Q: The target is a DUF4258 domain-containing protein from Malacoplasma.

Target sequence: MSYYKKITDYKLTHHSNKRIRERMKIEHLEDHKIYELIEDLIKHATLEFVFPNGDRKMTNHQHHIQFVITKDNVIKTVINLKGKN

Starting binder sequence: ISGLINYIENAKKPEEAAVNGFQAFYEESMRMINGGLVSKKEAKQLRKDIKILEKVVQRVLDAAEAADN

The predicted pose of the binder on its target:
Amino acid sequence: MSYYKKITDYKLTHHSNKRIRERMKIEHLEDHKIYELIEDLIKHATLEFVFPNGDRKMTNHQHHIQFVITKDNVIKTVINLKGKN
Amino acid sequence: ISGLINYIENAKKPEEAAVNGFQAFYEESMRMINGGLVSKKEAKQLRKDIKILEKVVQRVLDAAEAADN
Repeated sequence: MSYYKKITDYKLTHHSNKRIRERMKIEHLEDHKIYELIEDLIKHATLEFVFPNGDRKMTNHQHHIQFVITKDNVIKTVINLKGKN
Repeated sequence: ISGLINYIENAKKPEEAAVNGFQAFYEESMRMINGGLVSKKEAKQLRKDIKILEKVVQRVLDAAEAADN
């Protein structure tokens, strides 16, 4: 790869780390694997909404999962759409 | 608007209710404002309600984060 897209690494809070592990049932994966998964999920996600404060809601439709992400790429929470609650 | 806030704050999944409830309210409000479907006074009230609901959403998200500590 002769070039690298400018991509800011996503950051997980304690809360969002816990949520992604629970929602995807991957509690035992190492942190670097979680970050790899998160980058892939968001890469294939659709921008659904931008809050007035600049936070954005990204939806991965294949996995039925949503992220609320700050402008600084901090993932605030992870919402599972499967099962409608 | 107070009904929506109460629903969000008492929902079984409050983060989902807050995020999706805000988006639905915001999108419908902006559709009415931008489409000329409401008076200037009504548009002002809708924008005020959006700000109130946004604060509720942030409170819900912050509370969910705090609960995991």

A: All structures and binding effects discussed here are predicted by computation, not measured in a laboratory.

Q: What does E54K/E65Q do to the starting binder, our initial reference?

A: In the binder's third helix, E54 touches target P52 and hydrogen-bonds to the backbone of target N53, while E65 rests against target H15. The pair is predicted to be harmful. Q65 still meets H15, but K54 has no lasting contact, which suggests, without proving, that position 54 is responsible.

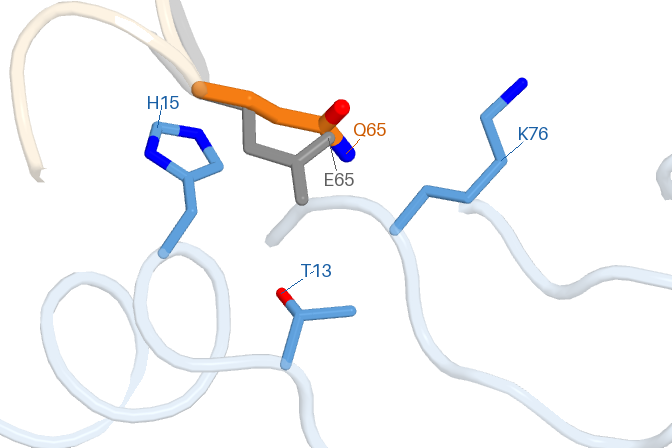
E65Q is shown near target T13, H15 and K76, with the old side chain gray, the new one orange and target residues blue. Here and below, any dashes link polar atoms that lie close in one sampled model; a bond that most other predictions lack is treated as absent in the text.

Q: What about A64I, in the same helix?

A: A64 only grazes target H15 and R19. Isoleucine is predicted to be harmful. It settles against H15, while binder E65 leaves that histidine and hydrogen-bonds to target T13. The larger side chain may crowd its neighbor.

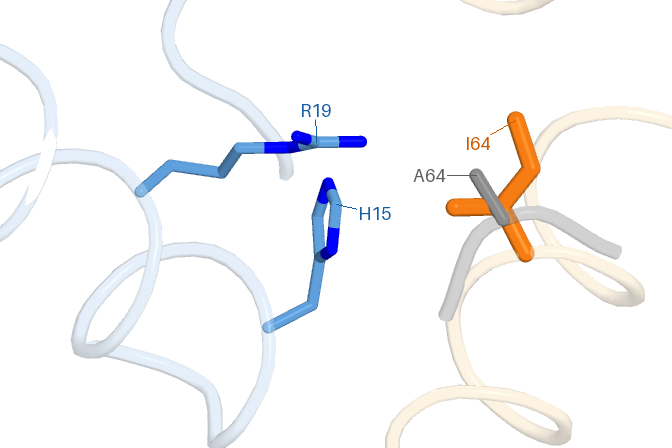
A64I is shown with target H15 and R19.

Q: And N69S, at the binder's tail?

A: N69 brushes target H14. The replacement is predicted to be harmless but brings no gain, so it is not kept. Serine is just as peripheral, and the contacts added elsewhere, with target H15 and T13, apparently count for little.

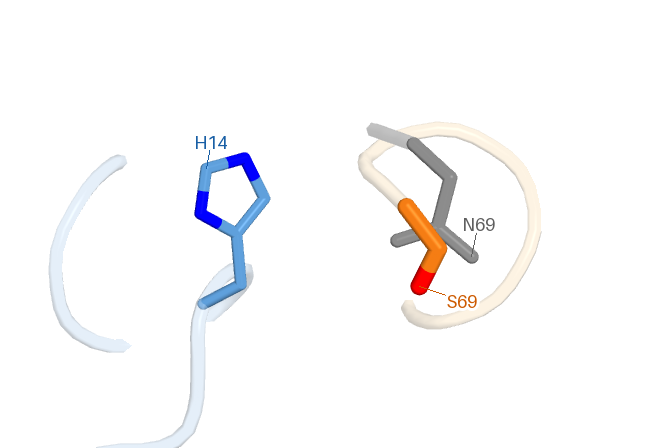
N69S appears beside target H14.

Q: How does F22I/Q23V fare in the second helix?

A: F22 lies against target F49, F51 and P52, and Q23 touches F49 and hydrogen-bonds to target K57. This candidate is predicted to be very harmful. I22 reaches only F51, and V23 meets both phenylalanines but cannot bond to K57. Losing the ring, the hydrogen bond or both probably outweighs the contacts gained elsewhere.

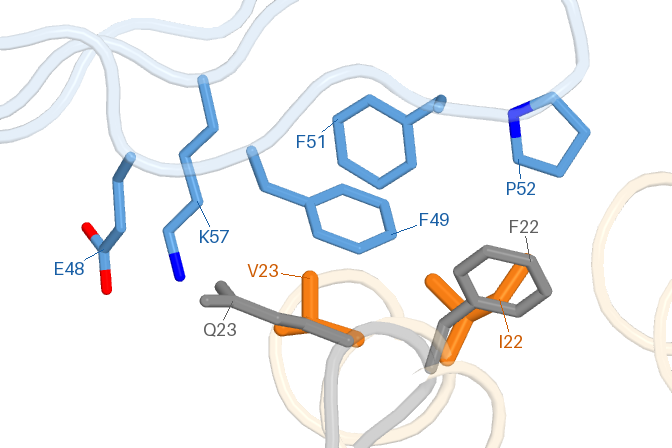
F22I/Q23V is shown with target F49, F51, P52 and K57.

Q: What if the only replacement is Q23F?

A: That removes the same glutamine from beside target F49 and K57, and the predicted effect is harmful. F23 keeps the F49 contact without the K57 bond, and binder E27 loses touch with F49. Despite gains elsewhere, a ring seems a poor substitute for an amide that both packs and bonds.

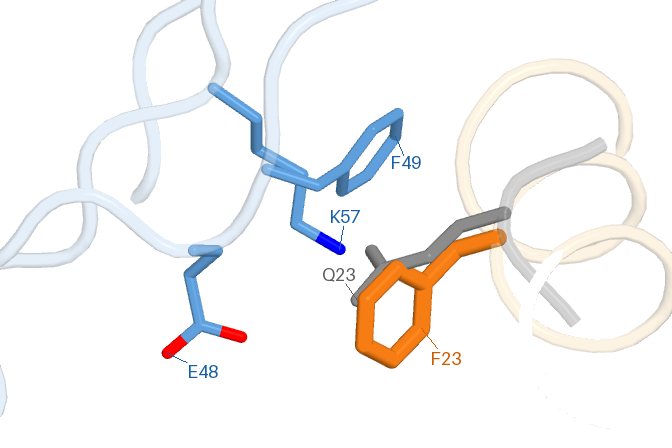
Q23F is drawn with target E48, F49 and K57.

Q: Does N20D change anything?

A: N20, in the second helix, hydrogen-bonds to target K57. Aspartate is predicted to be harmless, about level with the reference, and is not adopted. It forms a salt bridge with K57, while binder V19 loses contact with target V68, so gain and loss may cancel.

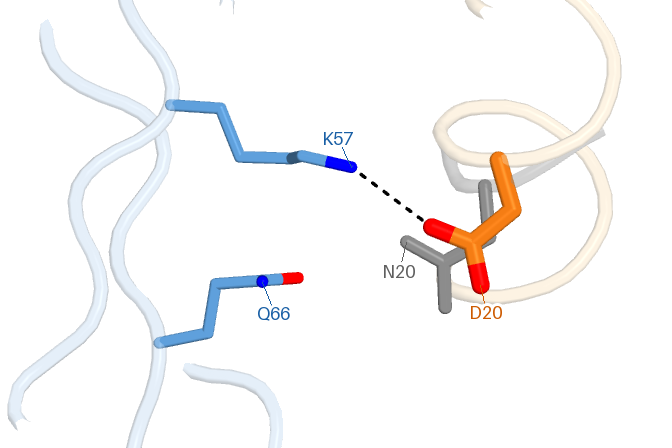
N20D appears with target K57 and Q66.

Q: What happens with D68I?

A: At the end of the third helix, D68 hydrogen-bonds to target H15 and, through its backbone, to target H14. It also lies against H15 and forms a salt bridge with target K18. The replacement is predicted to be severely harmful. Isoleucine touches the same residues but makes none of those polar interactions, so this histidine and lysine patch appears to need more than surface contact.

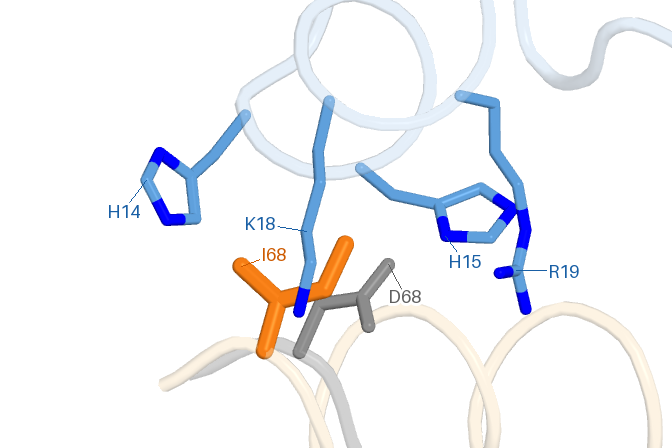
D68I is shown with target H14, H15, K18 and R19.

Q: How about N20I/Y26S?

A: N20 bonds to target K57, and Y26, farther along the second helix, covers target F49 and P52. Together the replacements are predicted to be harmless, with no advantage, and the reference stands. I20 makes no stable contact and S26 retains only F49. A new salt bridge from binder E16 to target R23 may compensate, or the lost contacts may be minor.

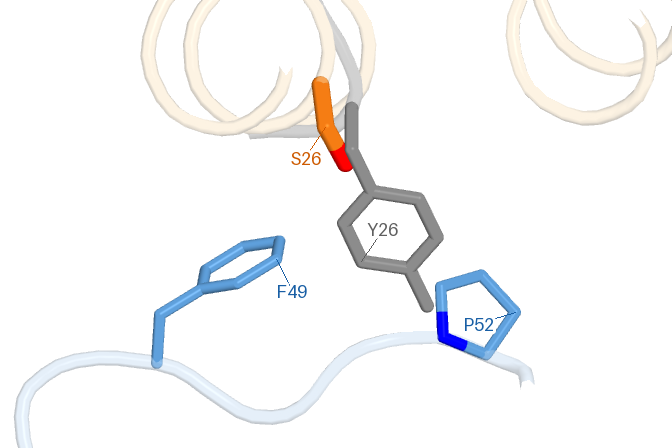
Y26S is drawn beside target F49 and P52.

Q: What does E16I do?

A: E16, early in the second helix, leans on target I79. Isoleucine here is predicted to be harmful. It still meets I79, and hydrogen bonds appear elsewhere to target H15 and T13, so the contacts do not explain the result.

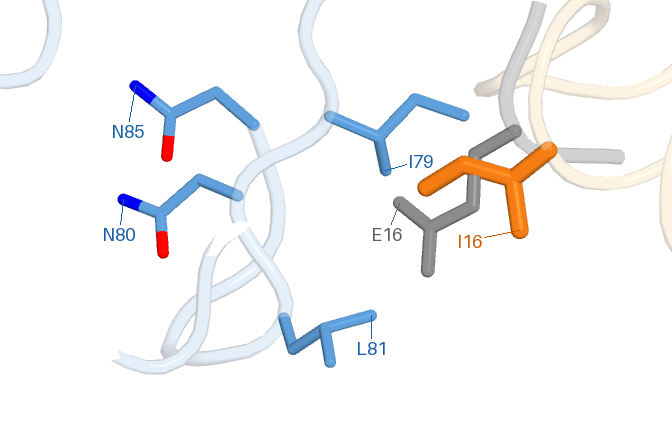
E16I appears with target I79, N80, L81 and N85.

Q: And F22Y?

A: F22 occupies the patch formed by target F49, F51 and P52. Adding a hydroxyl is predicted to be harmful. Tyrosine touches the same residues, so no lost contact accounts for this, though a polar group may be costly on such a nonpolar surface.

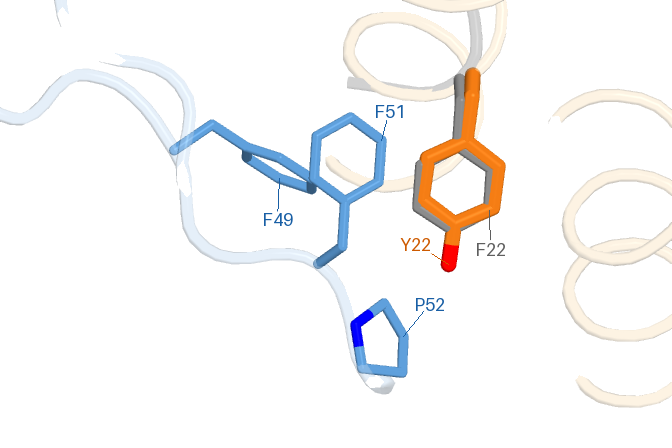
F22Y is shown against target F49, F51 and P52.

Q: What comes of N20Q?

A: N20 has its hydrogen bond to target K57. Glutamine is predicted to be helpful, and this candidate becomes the reference. Q20 bonds to both K57 and target Q66, although binder V19 no longer touches K57. The extra methylene probably gives the amide a reach that asparagine and aspartate lack.

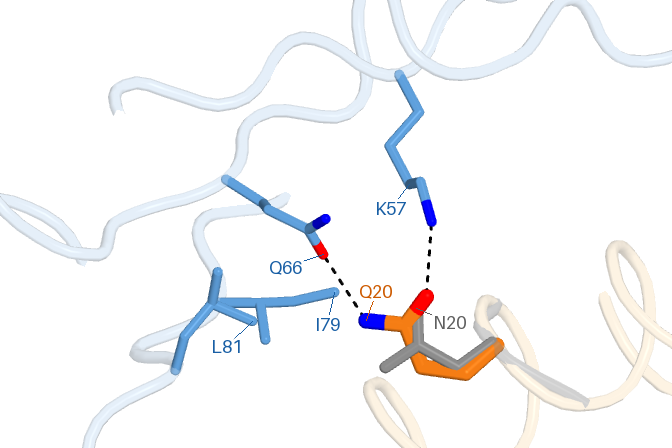
N20Q is drawn with target K57, Q66, I79 and L81.

Q: From that reference, what does Q20F/Q23E do?

A: Both glutamines bond to target K57, with Q20 also bonding to target Q66 and Q23 touching target F49. The combination is predicted to be harmful. F20 only skims the target, while E23 keeps F49 and forms a salt bridge with K57. Losing the Q20 bonds is a plausible cause, but the replacements are not tested separately.

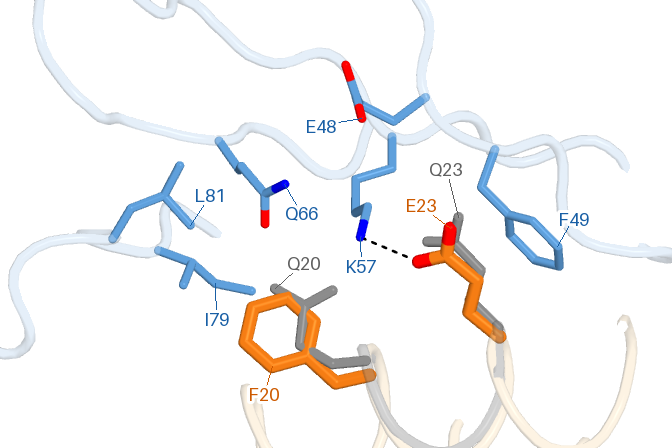
Q20F/Q23E appears with target F49, K57, Q66, I79 and L81.

Q: What about Q45E?

A: Q45, in the third helix, has no persistent contact with the target. The replacement is predicted to be harmless, changing little, and is left out. Glutamate also stays clear of the target, which is probably why.

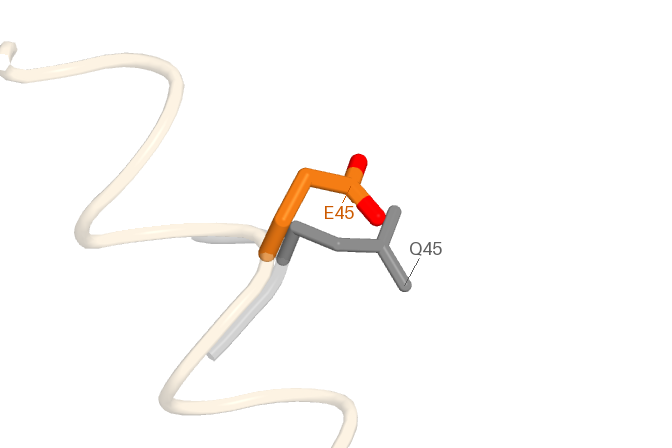
Q45E is shown with no target residue close enough to draw.

Q: How does K13D/Q58Y turn out?

A: K13, in a binder loop, bonds to the backbone of target K84 and touches target N85. Q58, in the third helix, bonds to target K76. The pair is predicted to be helpful, and both join Q20 in the reference.

D13 forms salt bridges with target R19 and R23. Y58 lies against target F51, N53, D55 and K76, hydrogen-bonding to N53 and D55, and binder D62 gains a salt bridge with K76. An acid should suit the arginines, and tyrosine offers a mixed surface both a ring and a hydroxyl, but neither replacement can be credited alone.

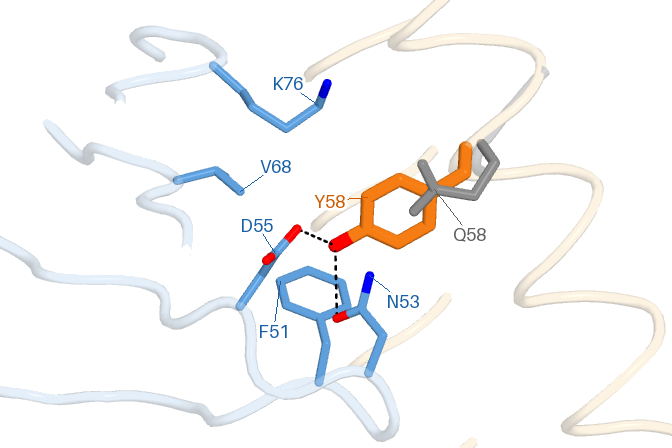
Q58Y is drawn among target F51, N53, D55, V68 and K76.

Q: What is the effect of F22Y/E54Q?

A: F22 meets target F49, F51 and P52, and E54 also touches P52. This candidate is predicted to be harmful. Both new residues keep those contacts, while binder E27 loses F49. Since F22Y is unfavorable by itself, the tyrosine is the likelier cause, and the role of Q54 is unclear.

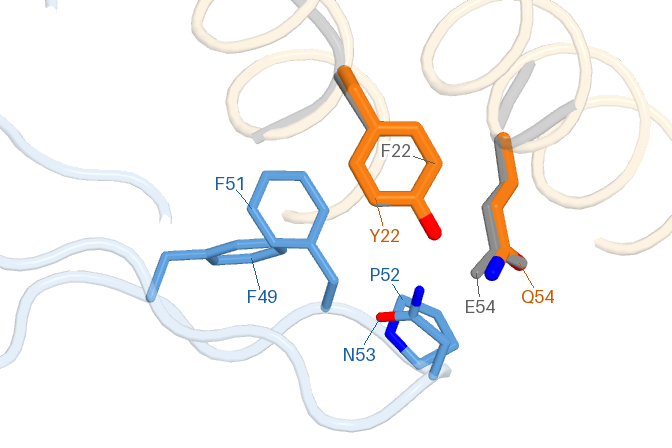
F22Y/E54Q appears with target F49, F51, P52 and N53.

Q: And R59K?

A: R59 sits in the third helix without a regular partner on the target. Lysine is predicted to be harmless but no improvement, so arginine stays. K59 finds no partner either, which fits a position outside the interface.

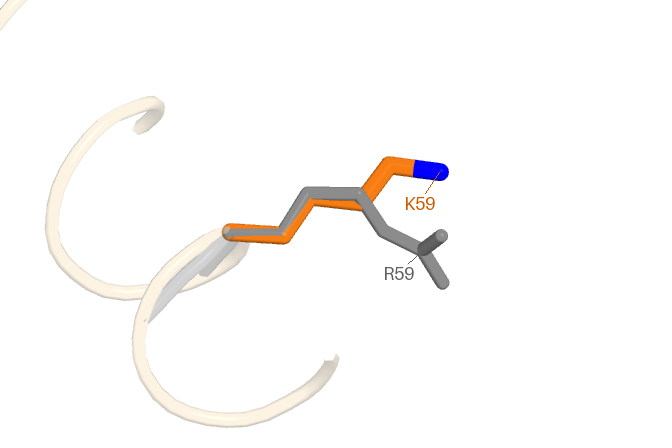
R59K is shown with no target residue near enough to include.

Q: What does E54L do?

A: E54 rests against target P52. Leucine is predicted to be helpful and is carried into the reference. It keeps the P52 contact, while binder E65 gains contact with target T13 and binder Y58 loses its hydrogen bond to target N53. Proline's nonpolar ring probably favors a hydrocarbon neighbor over a charged one.

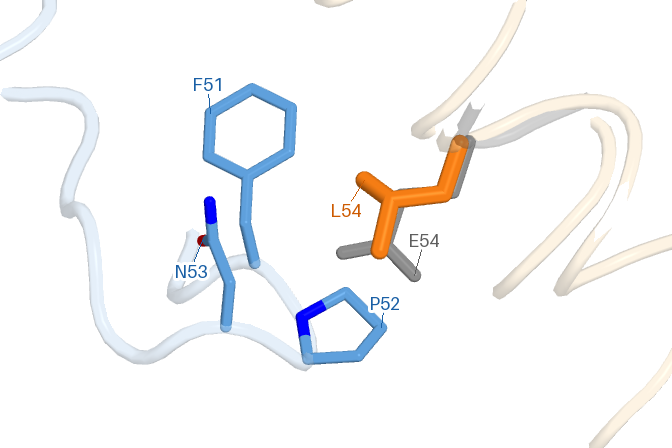
E54L is drawn with target F51, P52 and N53.

Q: How does F22I/Y26F compare?

A: Both original rings touch target F49 and P52, and F22 also reaches target F51. The predicted effect is harmful. F26 preserves the tyrosine's contacts, but I22 again meets only F51, pointing to reduced coverage at position 22 as the likely cost.

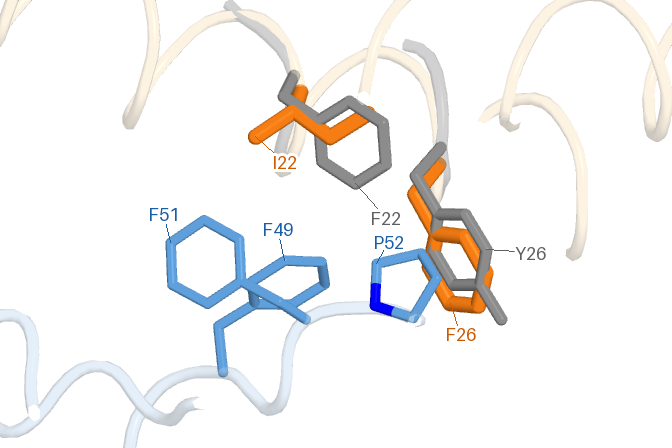
F22I/Y26F is shown with target F49, F51 and P52.

Q: What about E15D/L54K?

A: E15, in the second helix, hydrogen-bonds to target H15 and T77, forms a salt bridge with target R19, and nestles against H15 and R19. L54 touches target P52. The pair is predicted to be strongly harmful.

The shorter D15 keeps the polar interactions but loses the close packing, and K54 hardly reaches P52. Binder Y58 loses its packing with target D55 and K76, and binder D62 its salt bridge with K76. New salt bridges from binder E16 to target R19 and R23 apparently do not compensate. Either replacement could be responsible.

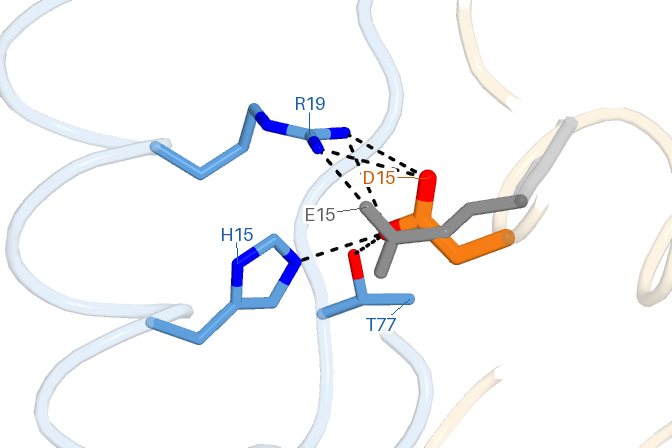
E15D appears with target H15, R19 and T77.

Q: Which design is best overall?

A: The one carrying K13D/N20Q/E54L/Q58Y. Together these replacements are predicted to be very helpful relative to the start, and the interface is modelled with confidence.

Final binder sequence: ISGLINYIENAKDPEEAAVQGFQAFYEESMRMINGGLVSKKEAKQLRKDIKILLKVVYRVLDAAEAADN

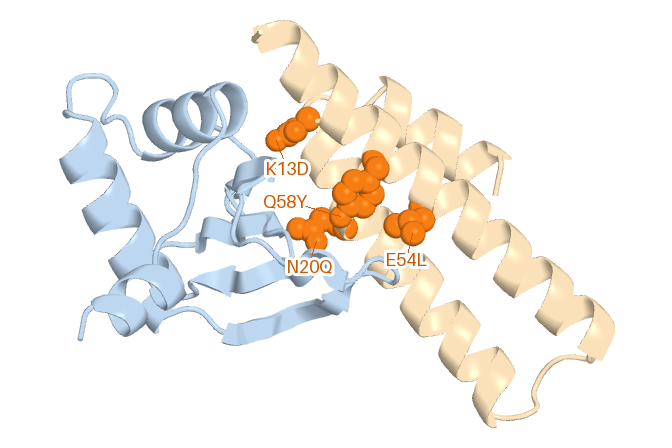
The whole final complex shows the target in pale blue and the binder in pale orange, with side chains that differ from the start as orange spheres.

Q: What does this target want from a binder?

A: On the nonpolar patch of target F49, F51 and P52, the predictions favor phenylalanine at binder position 22 and leucine at 54. Binder V19 adds nonpolar contact with target F51, V68 and I79. Alongside, they favor glutamines at binder positions 20 and 23, both bonding to target K57, with Q20 also reaching target Q66.

Facing the target's histidines and basic helical residues, the favored design has acids: D68 for target H15 and K18, E15 for target H15 and R19, and D13 for target R19 and R23. Binder Y58 covers target N53, D55 and K76, though the support for D13 and Y58 comes only as a pair.

The predictions argue against tyrosine and probably isoleucine at binder position 22, phenylalanine at 23, and isoleucine at 16, 64 and especially 68. Lysine at 54 is suspect too, although it appears only with other replacements. Binder positions 45, 59 and 69 tolerate the mild changes tried, with no predicted benefit.